Q: What is the target, and how does the starting design sit on it?

The target is a bacterial DUF6922 domain-containing protein: MNKQELKKVLWDIDRDKIDTLPADFVVQRILSYGGIFLIIKSMREYGKNTVKRVFVTMKPTSISPRKYFYLKNFLLS

The starting design is a 72-residue minibinder: SEEFEEVLEELLDELEEEIIELASKSGKKADKKAIKKIFKKREKKFEKKLKKKGLKPGGFSFGKLYDEIMNN

Modelled complex:
């Protein structure tokens, strides 16, 4: 993932600080605000198990109900 | 290439919305046949768009992605 793609979900983080962010924080932002393209890239970069772990530990209210159902029952099941 | 990724991102976003809508109608697990049909439709569109632009699929396949997702 390049920084231009990541700014779509990390709009409030300076471009030069993105590399310093914890993986779990970046993945949480991708799950909250990203689409399937960015989620797939995160699974390839961090591993599917990492993305699933972040999903089950994050607050369900940080994801829209439609998207949460889709992630839980299809993409990350 | 940037052009390749733009085409792929567009089709993946459209696929995602179709699956979200299908899942909301069924209220639970979407029918595997219906999902596979959506992936096949997107594969055909992907091939057509790449051909018009003179691009190759570069190893990406909607069929392989379907298998990755559905086989856990």
């Amino acid at each position: 993932m390049n920084k231009q793609e990541l700014k779509k979900v990390l709009w409030d983080i300076d471009r030069d600080k993105i590399d310093t962010l914890p993986a779990d924080f970046v993945v949480q932002r991708i799950l909250s605000y990203g689409g399937i393209f960015l989620i797939i890239k995160s699974m390839r970069e961090y591993g599917k198990n990492t993305v699933k772990r972040v999903f089950v530990t994050m607050k369900p209210t940080s994801i829209s109900p439609r998207k949460y159902f889709y992630l839980k029952n299809f993409l990350l099941s | 290439s940037e052009e390749f990724e733009e085409v792929l991102e567009e089709l993946l976003d459209e696929l995602e919305e179709e699956i979200i809508e299908l899942a909301s109608k069924s209220g639970k697990k979407a029918d595997k046949k219906a999902i596979k049909k959506i992936f096949k439709k997107r594969e055909k569109k992907f091939e057509k768009k790449l051909k018009k632009k003179g691009l190759k699929p570069g190893g990406f396949s909607f069929g392989k992605l379907y298998d990755e997702i559905m086989n856990n």

A: All structures and outcomes here are computed predictions, not laboratory measurements. The binder's first helix lies across the target's Ile36, Phe37, Tyr70 and Phe74, with salt bridges to its Lys8, Lys41 and Arg66. The second helix also reaches target Phe74, and the third meets target Ile40, Phe74 and Leu75. Every mutation is in the binder, and each mutant is built on and compared with the best design so far.

Q: What does Ile19→Leu do?

A: Ile19, in the first helix, rests against target Tyr70 and Phe74. The mutation is predicted to be beneficial and is carried forward. Leucine keeps both partners, while binder Phe60 and Leu65 gain contact with target Phe37. Leucine generally suits a helix better than isoleucine, which may help the binder settle.

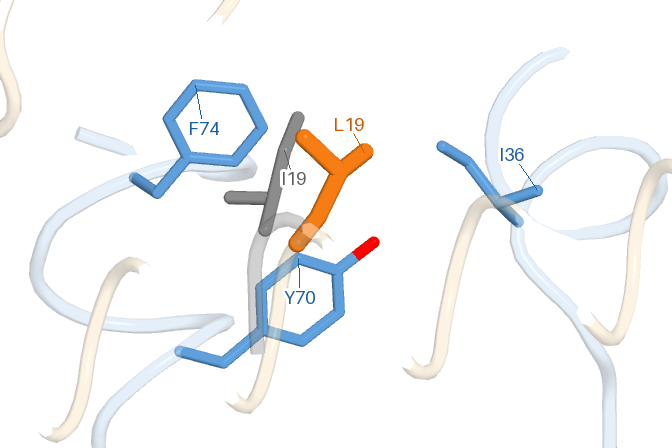
Ile19→Leu beside target Ile36, Tyr70 and Phe74, with the old side chain gray, the new one orange and target residues blue. Throughout, dashed lines are the polar contacts of just the one model drawn; the discussion ignores those that don't recur across predictions.

Q: How about Glu9→Lys/Glu16→Val?

A: Glu9 forms a salt bridge with target Lys8, and Glu16 hydrogen-bonds to the target's Tyr70 and Ile36 backbone. This pair is predicted to be very harmful. No reliable pose emerges, so the new contacts are unknown. Charge repulsion and lost hydrogen bonds are both plausible causes.

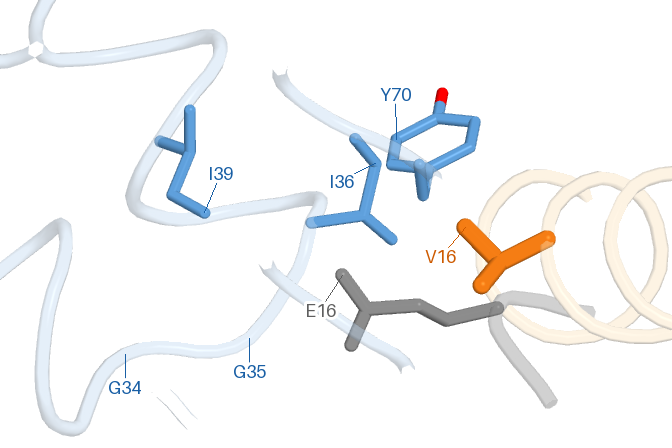
Glu16→Val among target Gly35, Ile36 and Tyr70.

Q: And Leu8→Val/Glu17→Lys?

A: In the first helix, Leu8 grazes target Phe37 and Glu17 pairs with target Arg66. The predicted effect is deleterious. Val8 sits against Phe37, but Lys17 finds no lasting partner. The lost salt bridge may be responsible, though the two effects cannot be separated.

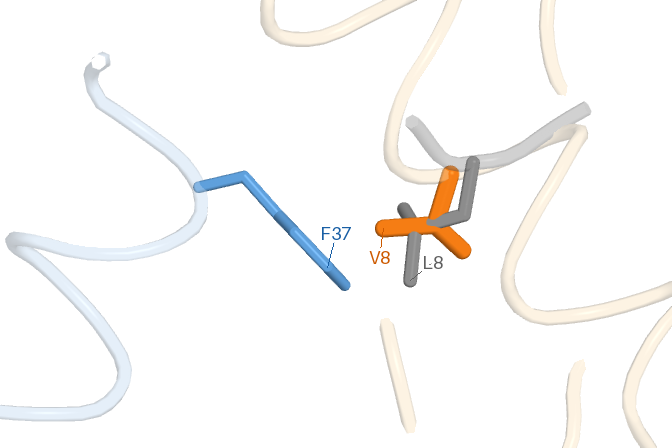
Leu8→Val near target Phe37, with the old binder laid onto the new pose.

Q: What happens with Glu17→Arg/Glu21→Gln?

A: Both glutamates form salt bridges with target Arg66. Replacing them is predicted to be strongly deleterious. Arg17 has no stable contact, and Gln21 only brushes Arg66, suggesting that this positive target residue favors acidic neighbors.

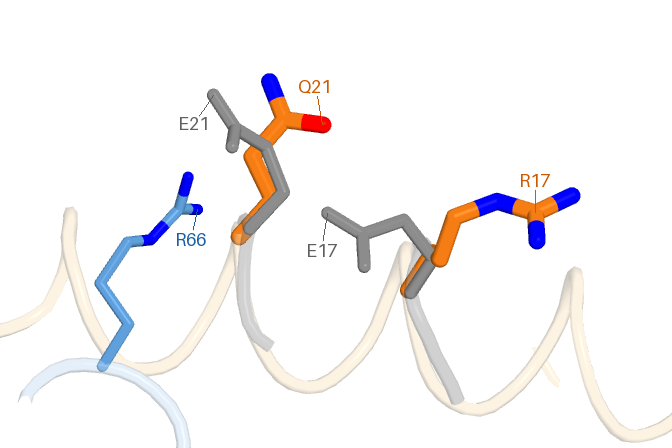
Glu17→Arg/Glu21→Gln beside target Arg66.

Q: What of Leu12→Glu/Ile69→Val?

A: Leu12 touches target Ile36 and Phe37, while Ile69, in the third helix, touches target Ile36, Ile40, Phe74 and Leu75. Together the mutations are predicted to be helpful, and both join Leu19 in the best design so far. Glu12 hydrogen-bonds to the backbone of Ile36 and Phe37, and the smaller Val69 keeps Phe74 and Leu75. Binder Leu8, Leu15 and Phe62 also gain contacts. Either mutation could account for the improvement.

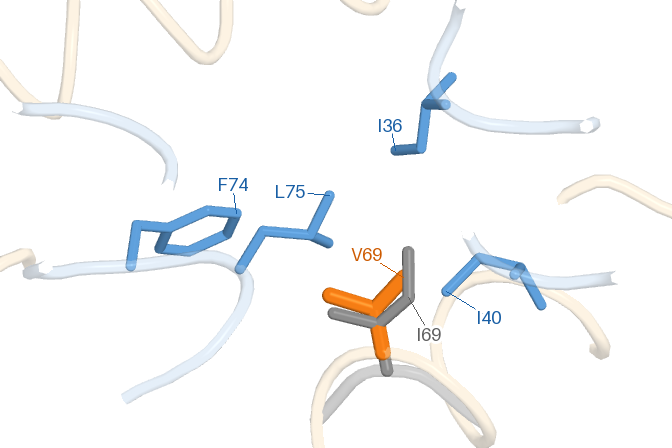
Ile69→Val among target Ile36, Ile40, Phe74 and Leu75.

Q: How does Lys29→Arg/Leu65→Gln fare?

A: Lys29 lies in a loop without a steady target partner, and Leu65, in the third helix, covers target Phe37 and Ile40. The mutant is predicted to be very harmful. Arg29 merely skims the target, Gln65 hydrogen-bonds to target Arg44, and binder Glu9 and Glu21 lose their salt bridges. The new bond may be a poor exchange for hydrophobic packing.

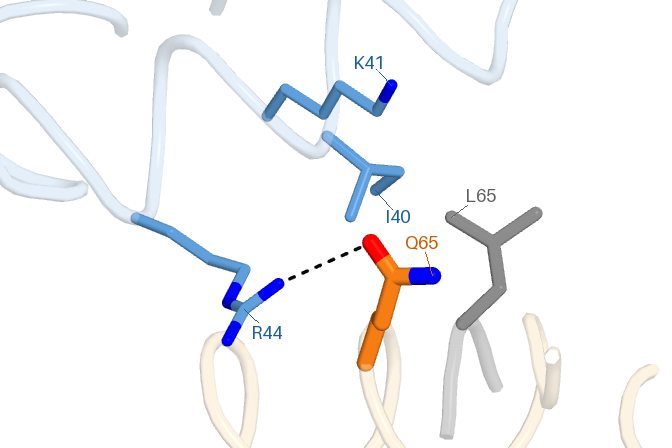
Leu65→Gln near target Ile40, Lys41 and Arg44, with the old binder laid onto the new pose.

Q: And Leu65→Gln alone?

A: Removing that same leucine from target Phe37 and Ile40 is again predicted to be highly deleterious. Gln65 touches Phe37 but not Ile40, and binder Glu16 loses its bond to the target backbone. This mutation suffices for a large loss, probably because a polar amide suits the oily patch badly.

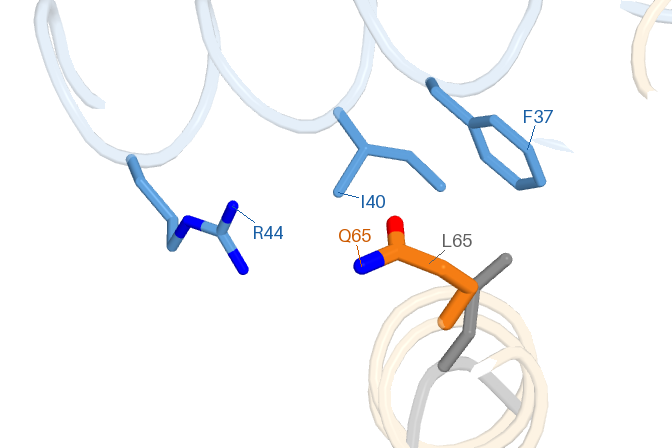
Leu65→Gln beside target Phe37, Ile40 and Arg44.

Q: What about Lys29→Arg alone?

A: Lys29 has no regular target contact, and the swap is predicted to be neutral, so it is not kept. Arginine finds no steady partner either, which points to Gln65 as the problem in the double mutant.

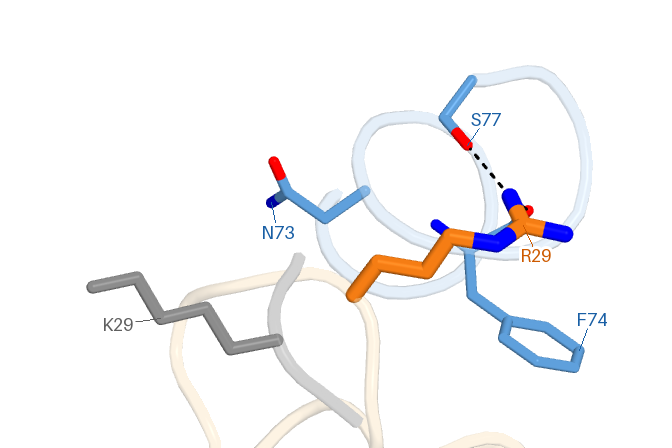
Lys29→Arg near target Asn73, Phe74 and Ser77.

Q: What comes of Leu15→Ile?

A: Leu15, in the first helix, leans on target Ile36. The change is predicted to be severely harmful. Isoleucine hardly reaches Ile36, and binder Glu16 loses its hydrogen bond to that residue's backbone. Branching closer to the main chain seems to put the same bulk in a less useful place.

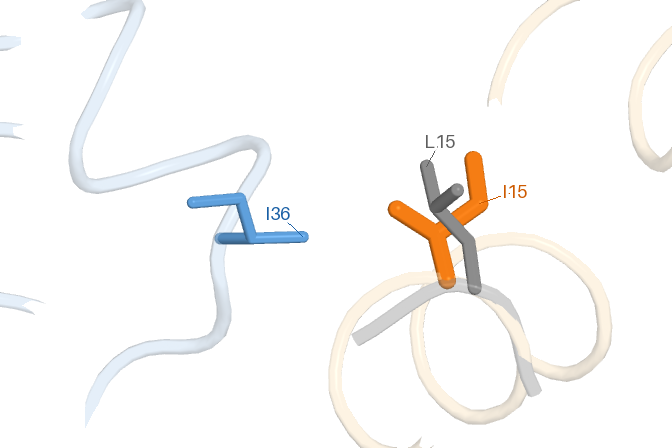
Leu15→Ile beside target Ile36.

Q: And Phe60→Val?

A: Phe60 reaches from a binder loop to target Phe37. Valine is predicted to be strongly deleterious here. It makes no lasting contact, and binder Glu16 loses its hydrogen bonds to the target. Valine is probably too short to replace the packing between aromatic rings.

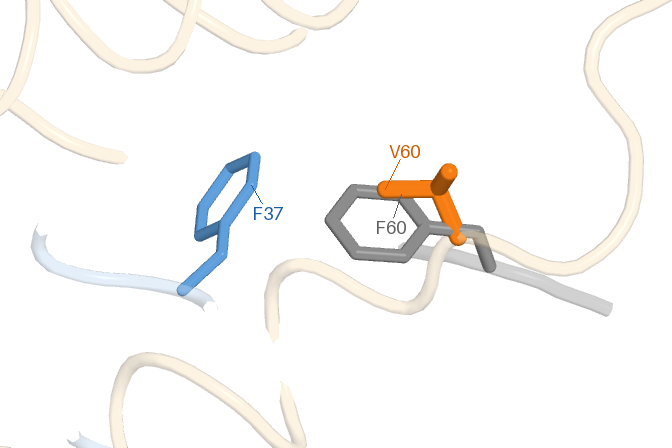
Phe60→Val near target Phe37.

Q: How does Glu17→Arg/Leu19→Met compare?

A: Glu17 pairs with target Arg66, and Leu19 lies against target Tyr70 and Phe74. The combination is predicted to be harmful. Met19 retains both aromatic partners, whereas Arg17 has no steady contact. Every mutant so far with a positive residue at 17 ranks lower, which suggests a charge effect, although each carries a second mutation.

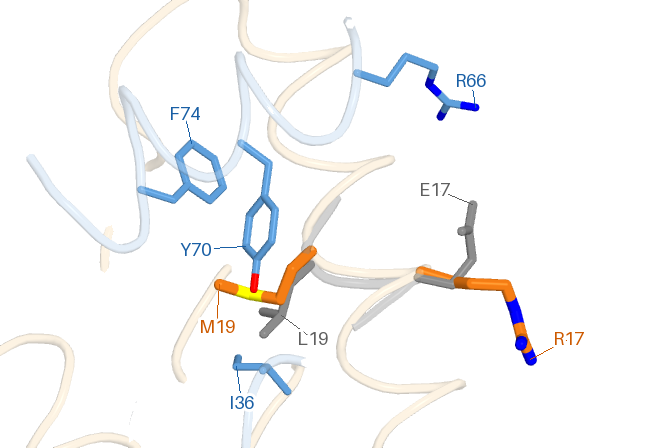
Glu17→Arg/Leu19→Met with target Ile36, Arg66, Tyr70 and Phe74.

Q: What does Lys29→Arg/Glu68→Leu do?

A: Lys29 has no steady partner, while Glu68, in the third helix, forms a salt bridge with target Arg44. This mutant is predicted to be harmless but no better, and is not adopted. Arg29 stays unengaged, and Leu68 lies against target Ile40 and Arg44. The new packing may offset the lost charge pair.

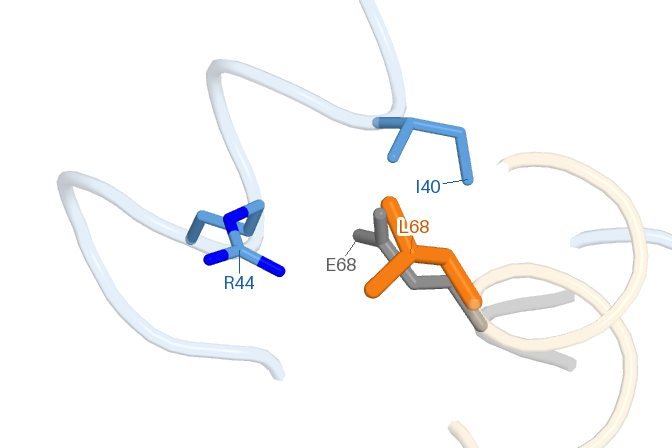
Glu68→Leu beside target Ile40 and Arg44.

Q: And Glu12→Lys/Leu19→Tyr?

A: Glu12 bonds to the backbone of target Ile36 and Phe37, and Leu19 meets target Tyr70 and Phe74. A large deleterious effect is predicted. The binder shifts, leaving Lys12 scarcely in contact and Tyr19 against Ile36, Phe37 and Tyr70, with a hydrogen bond to the last. The reversed charge, the larger ring or both could displace it.

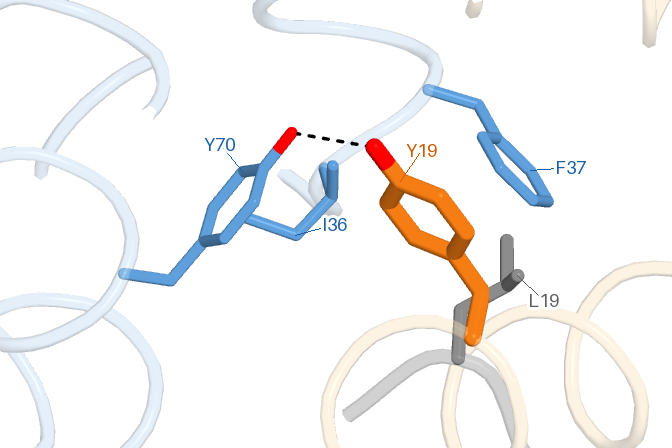
Leu19→Tyr near target Ile36, Phe37 and Tyr70, with the old binder laid onto the new pose.

Q: What happens with Val69→Leu?

A: Val69 sits against target Phe74 and Leu75. Leucine is predicted to be harmful. It keeps Leu75 but trades Phe74 for target Ile40, and binder Glu16 loses its bond to target Tyr70. The site may favor a smaller side chain.

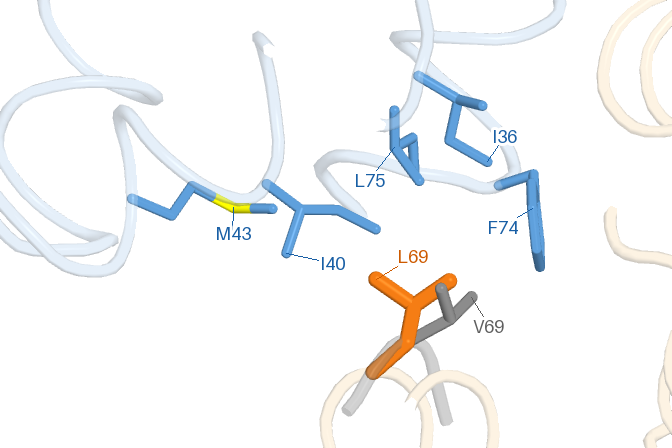
Val69→Leu among target Ile40, Phe74 and Leu75.

Q: How about Glu12→Trp/Ala23→Trp?

A: Glu12 holds the target backbone at Ile36 and Phe37, and Ala23, farther along the first helix, touches target Tyr70. The pair is predicted to be highly deleterious. Trp12 contacts target Ile36, Phe37 and Ile40 without the backbone bonds, and Trp23 contacts target Phe69, Asn73 and Phe74. Binder Leu15 and Phe60 lose their packing, so the bulky rings may be disturbing the existing fit.

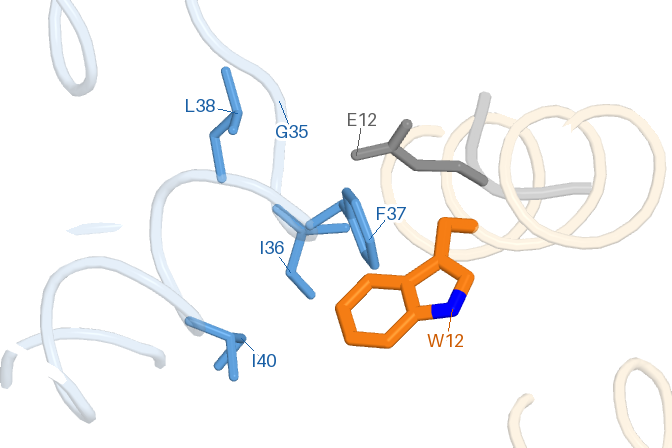
Glu12→Trp beside target Ile36, Phe37 and Ile40.

Q: What does Glu12→Leu, restoring the starting residue, show?

A: Glu12 lies against target Gly35, Ile36 and Phe37, bonding to the backbone there. The reversal is predicted to be neutral, and Glu12 stays. Leu12 touches only Phe37, so those hydrogen bonds appear dispensable. This suggests that Ile69→Val supplies most of the earlier joint gain.

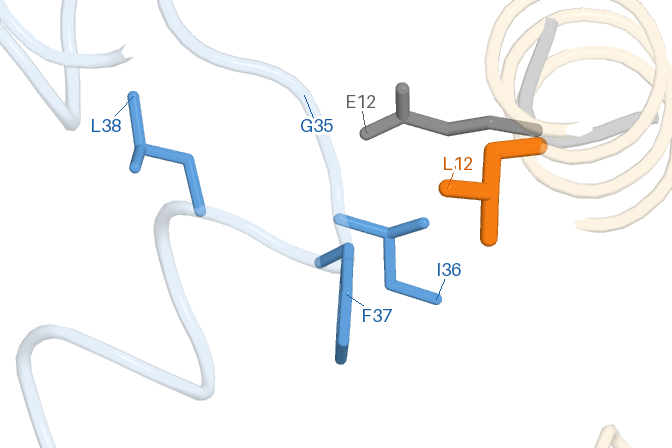
Glu12→Leu beside target Gly35, Ile36 and Phe37.

Q: And Phe62→Asp?

A: Phe62, in the third helix, rests on target Phe37. The mutation is predicted to be very harmful. Asp62 has no stable target contact, and binder Leu15 slips from target Ile36 to Phe37. A short, charged side chain probably cannot stand in for a ring in this hydrophobic cluster.

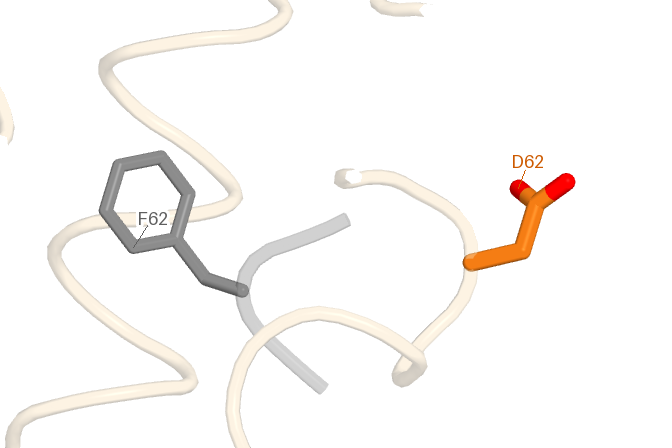
Phe62→Asp, with the old binder laid onto the new pose and no target residue close enough to draw.

Q: What about Glu12→Ile?

A: Glu12 again starts with its packing and backbone bonds at target Ile36 and Phe37. Isoleucine is predicted to be deleterious. It only grazes those residues, and binder Leu8, Leu15 and Phe62 lose contacts. Since leucine is tolerated without the bonds, isoleucine's branched shape is the likelier cause.

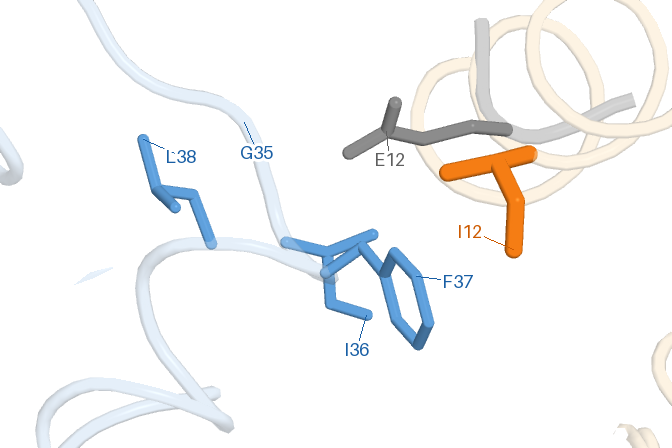
Glu12→Ile beside target Gly35, Ile36 and Phe37.

Q: How does Glu9→Gln fare?

A: Glu9 pairs with target Lys8. Its replacement is predicted to be harmful. Gln9 hardly meets Lys8, and binder Glu16 loses its bond to target Tyr70. Glutamine is nearly the same size as glutamate, so the charge seems to matter.

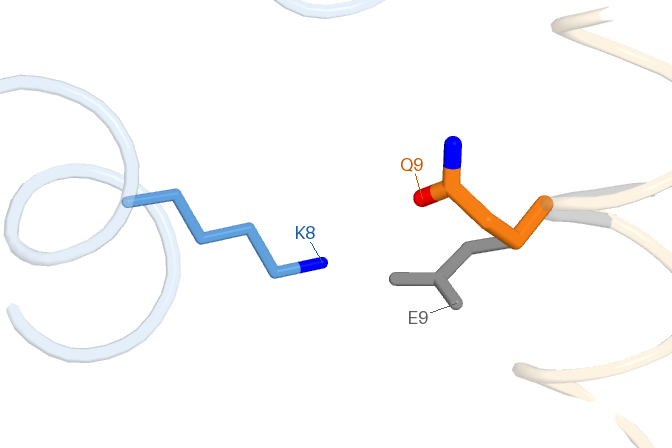
Glu9→Gln near target Lys8.

Q: Which design is best overall?

A: It carries Leu12→Glu/Ile19→Leu/Ile69→Val, and is predicted to bind far better than the start, with a confidently modelled interface.

Its sequence is: SEEFEEVLEELEDELEEELIELASKSGKKADKKAIKKIFKKREKKFEKKLKKKGLKPGGFSFGKLYDEVMNN

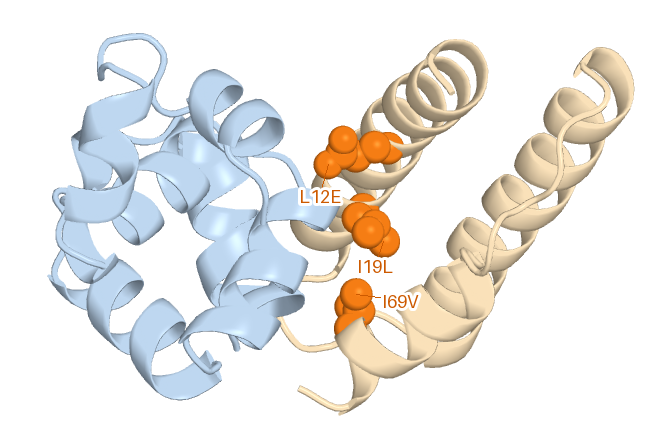
The final complex, with the target pale blue, the binder pale orange and the changed side chains as orange spheres.

Q: What does this target want from a binder?

A: The predictions favor closely fitted hydrophobic side chains on two patches. Around the target's Ile36, Phe37 and Ile40, they favor binder leucines at 15 and 65 and aromatic rings at 60 and 62. Against the target's Tyr70, Phe74 and Leu75, they favor leucine at 19 and a compact valine at 69.

Acidic binder residues complete the interface. Glu9 faces target Lys8, Glu17 and Glu21 face target Arg66, and Glu16 bonds to the target's Tyr70 and Ile36 backbone, although only Glu9 is tested alone. Binder position 12 accepts glutamate or leucine, as 68 apparently does, and 29 takes lysine or arginine.

The predictions argue against neutralizing or reversing the charges facing target Lys8 and Arg66, putting polar residues at 62 or 65, shrinking 60, or enlarging 69. Isoleucine is disfavored at 12, 15 and 19, and large rings at 12, 19 and 23 are suspect, though seen only in double mutants.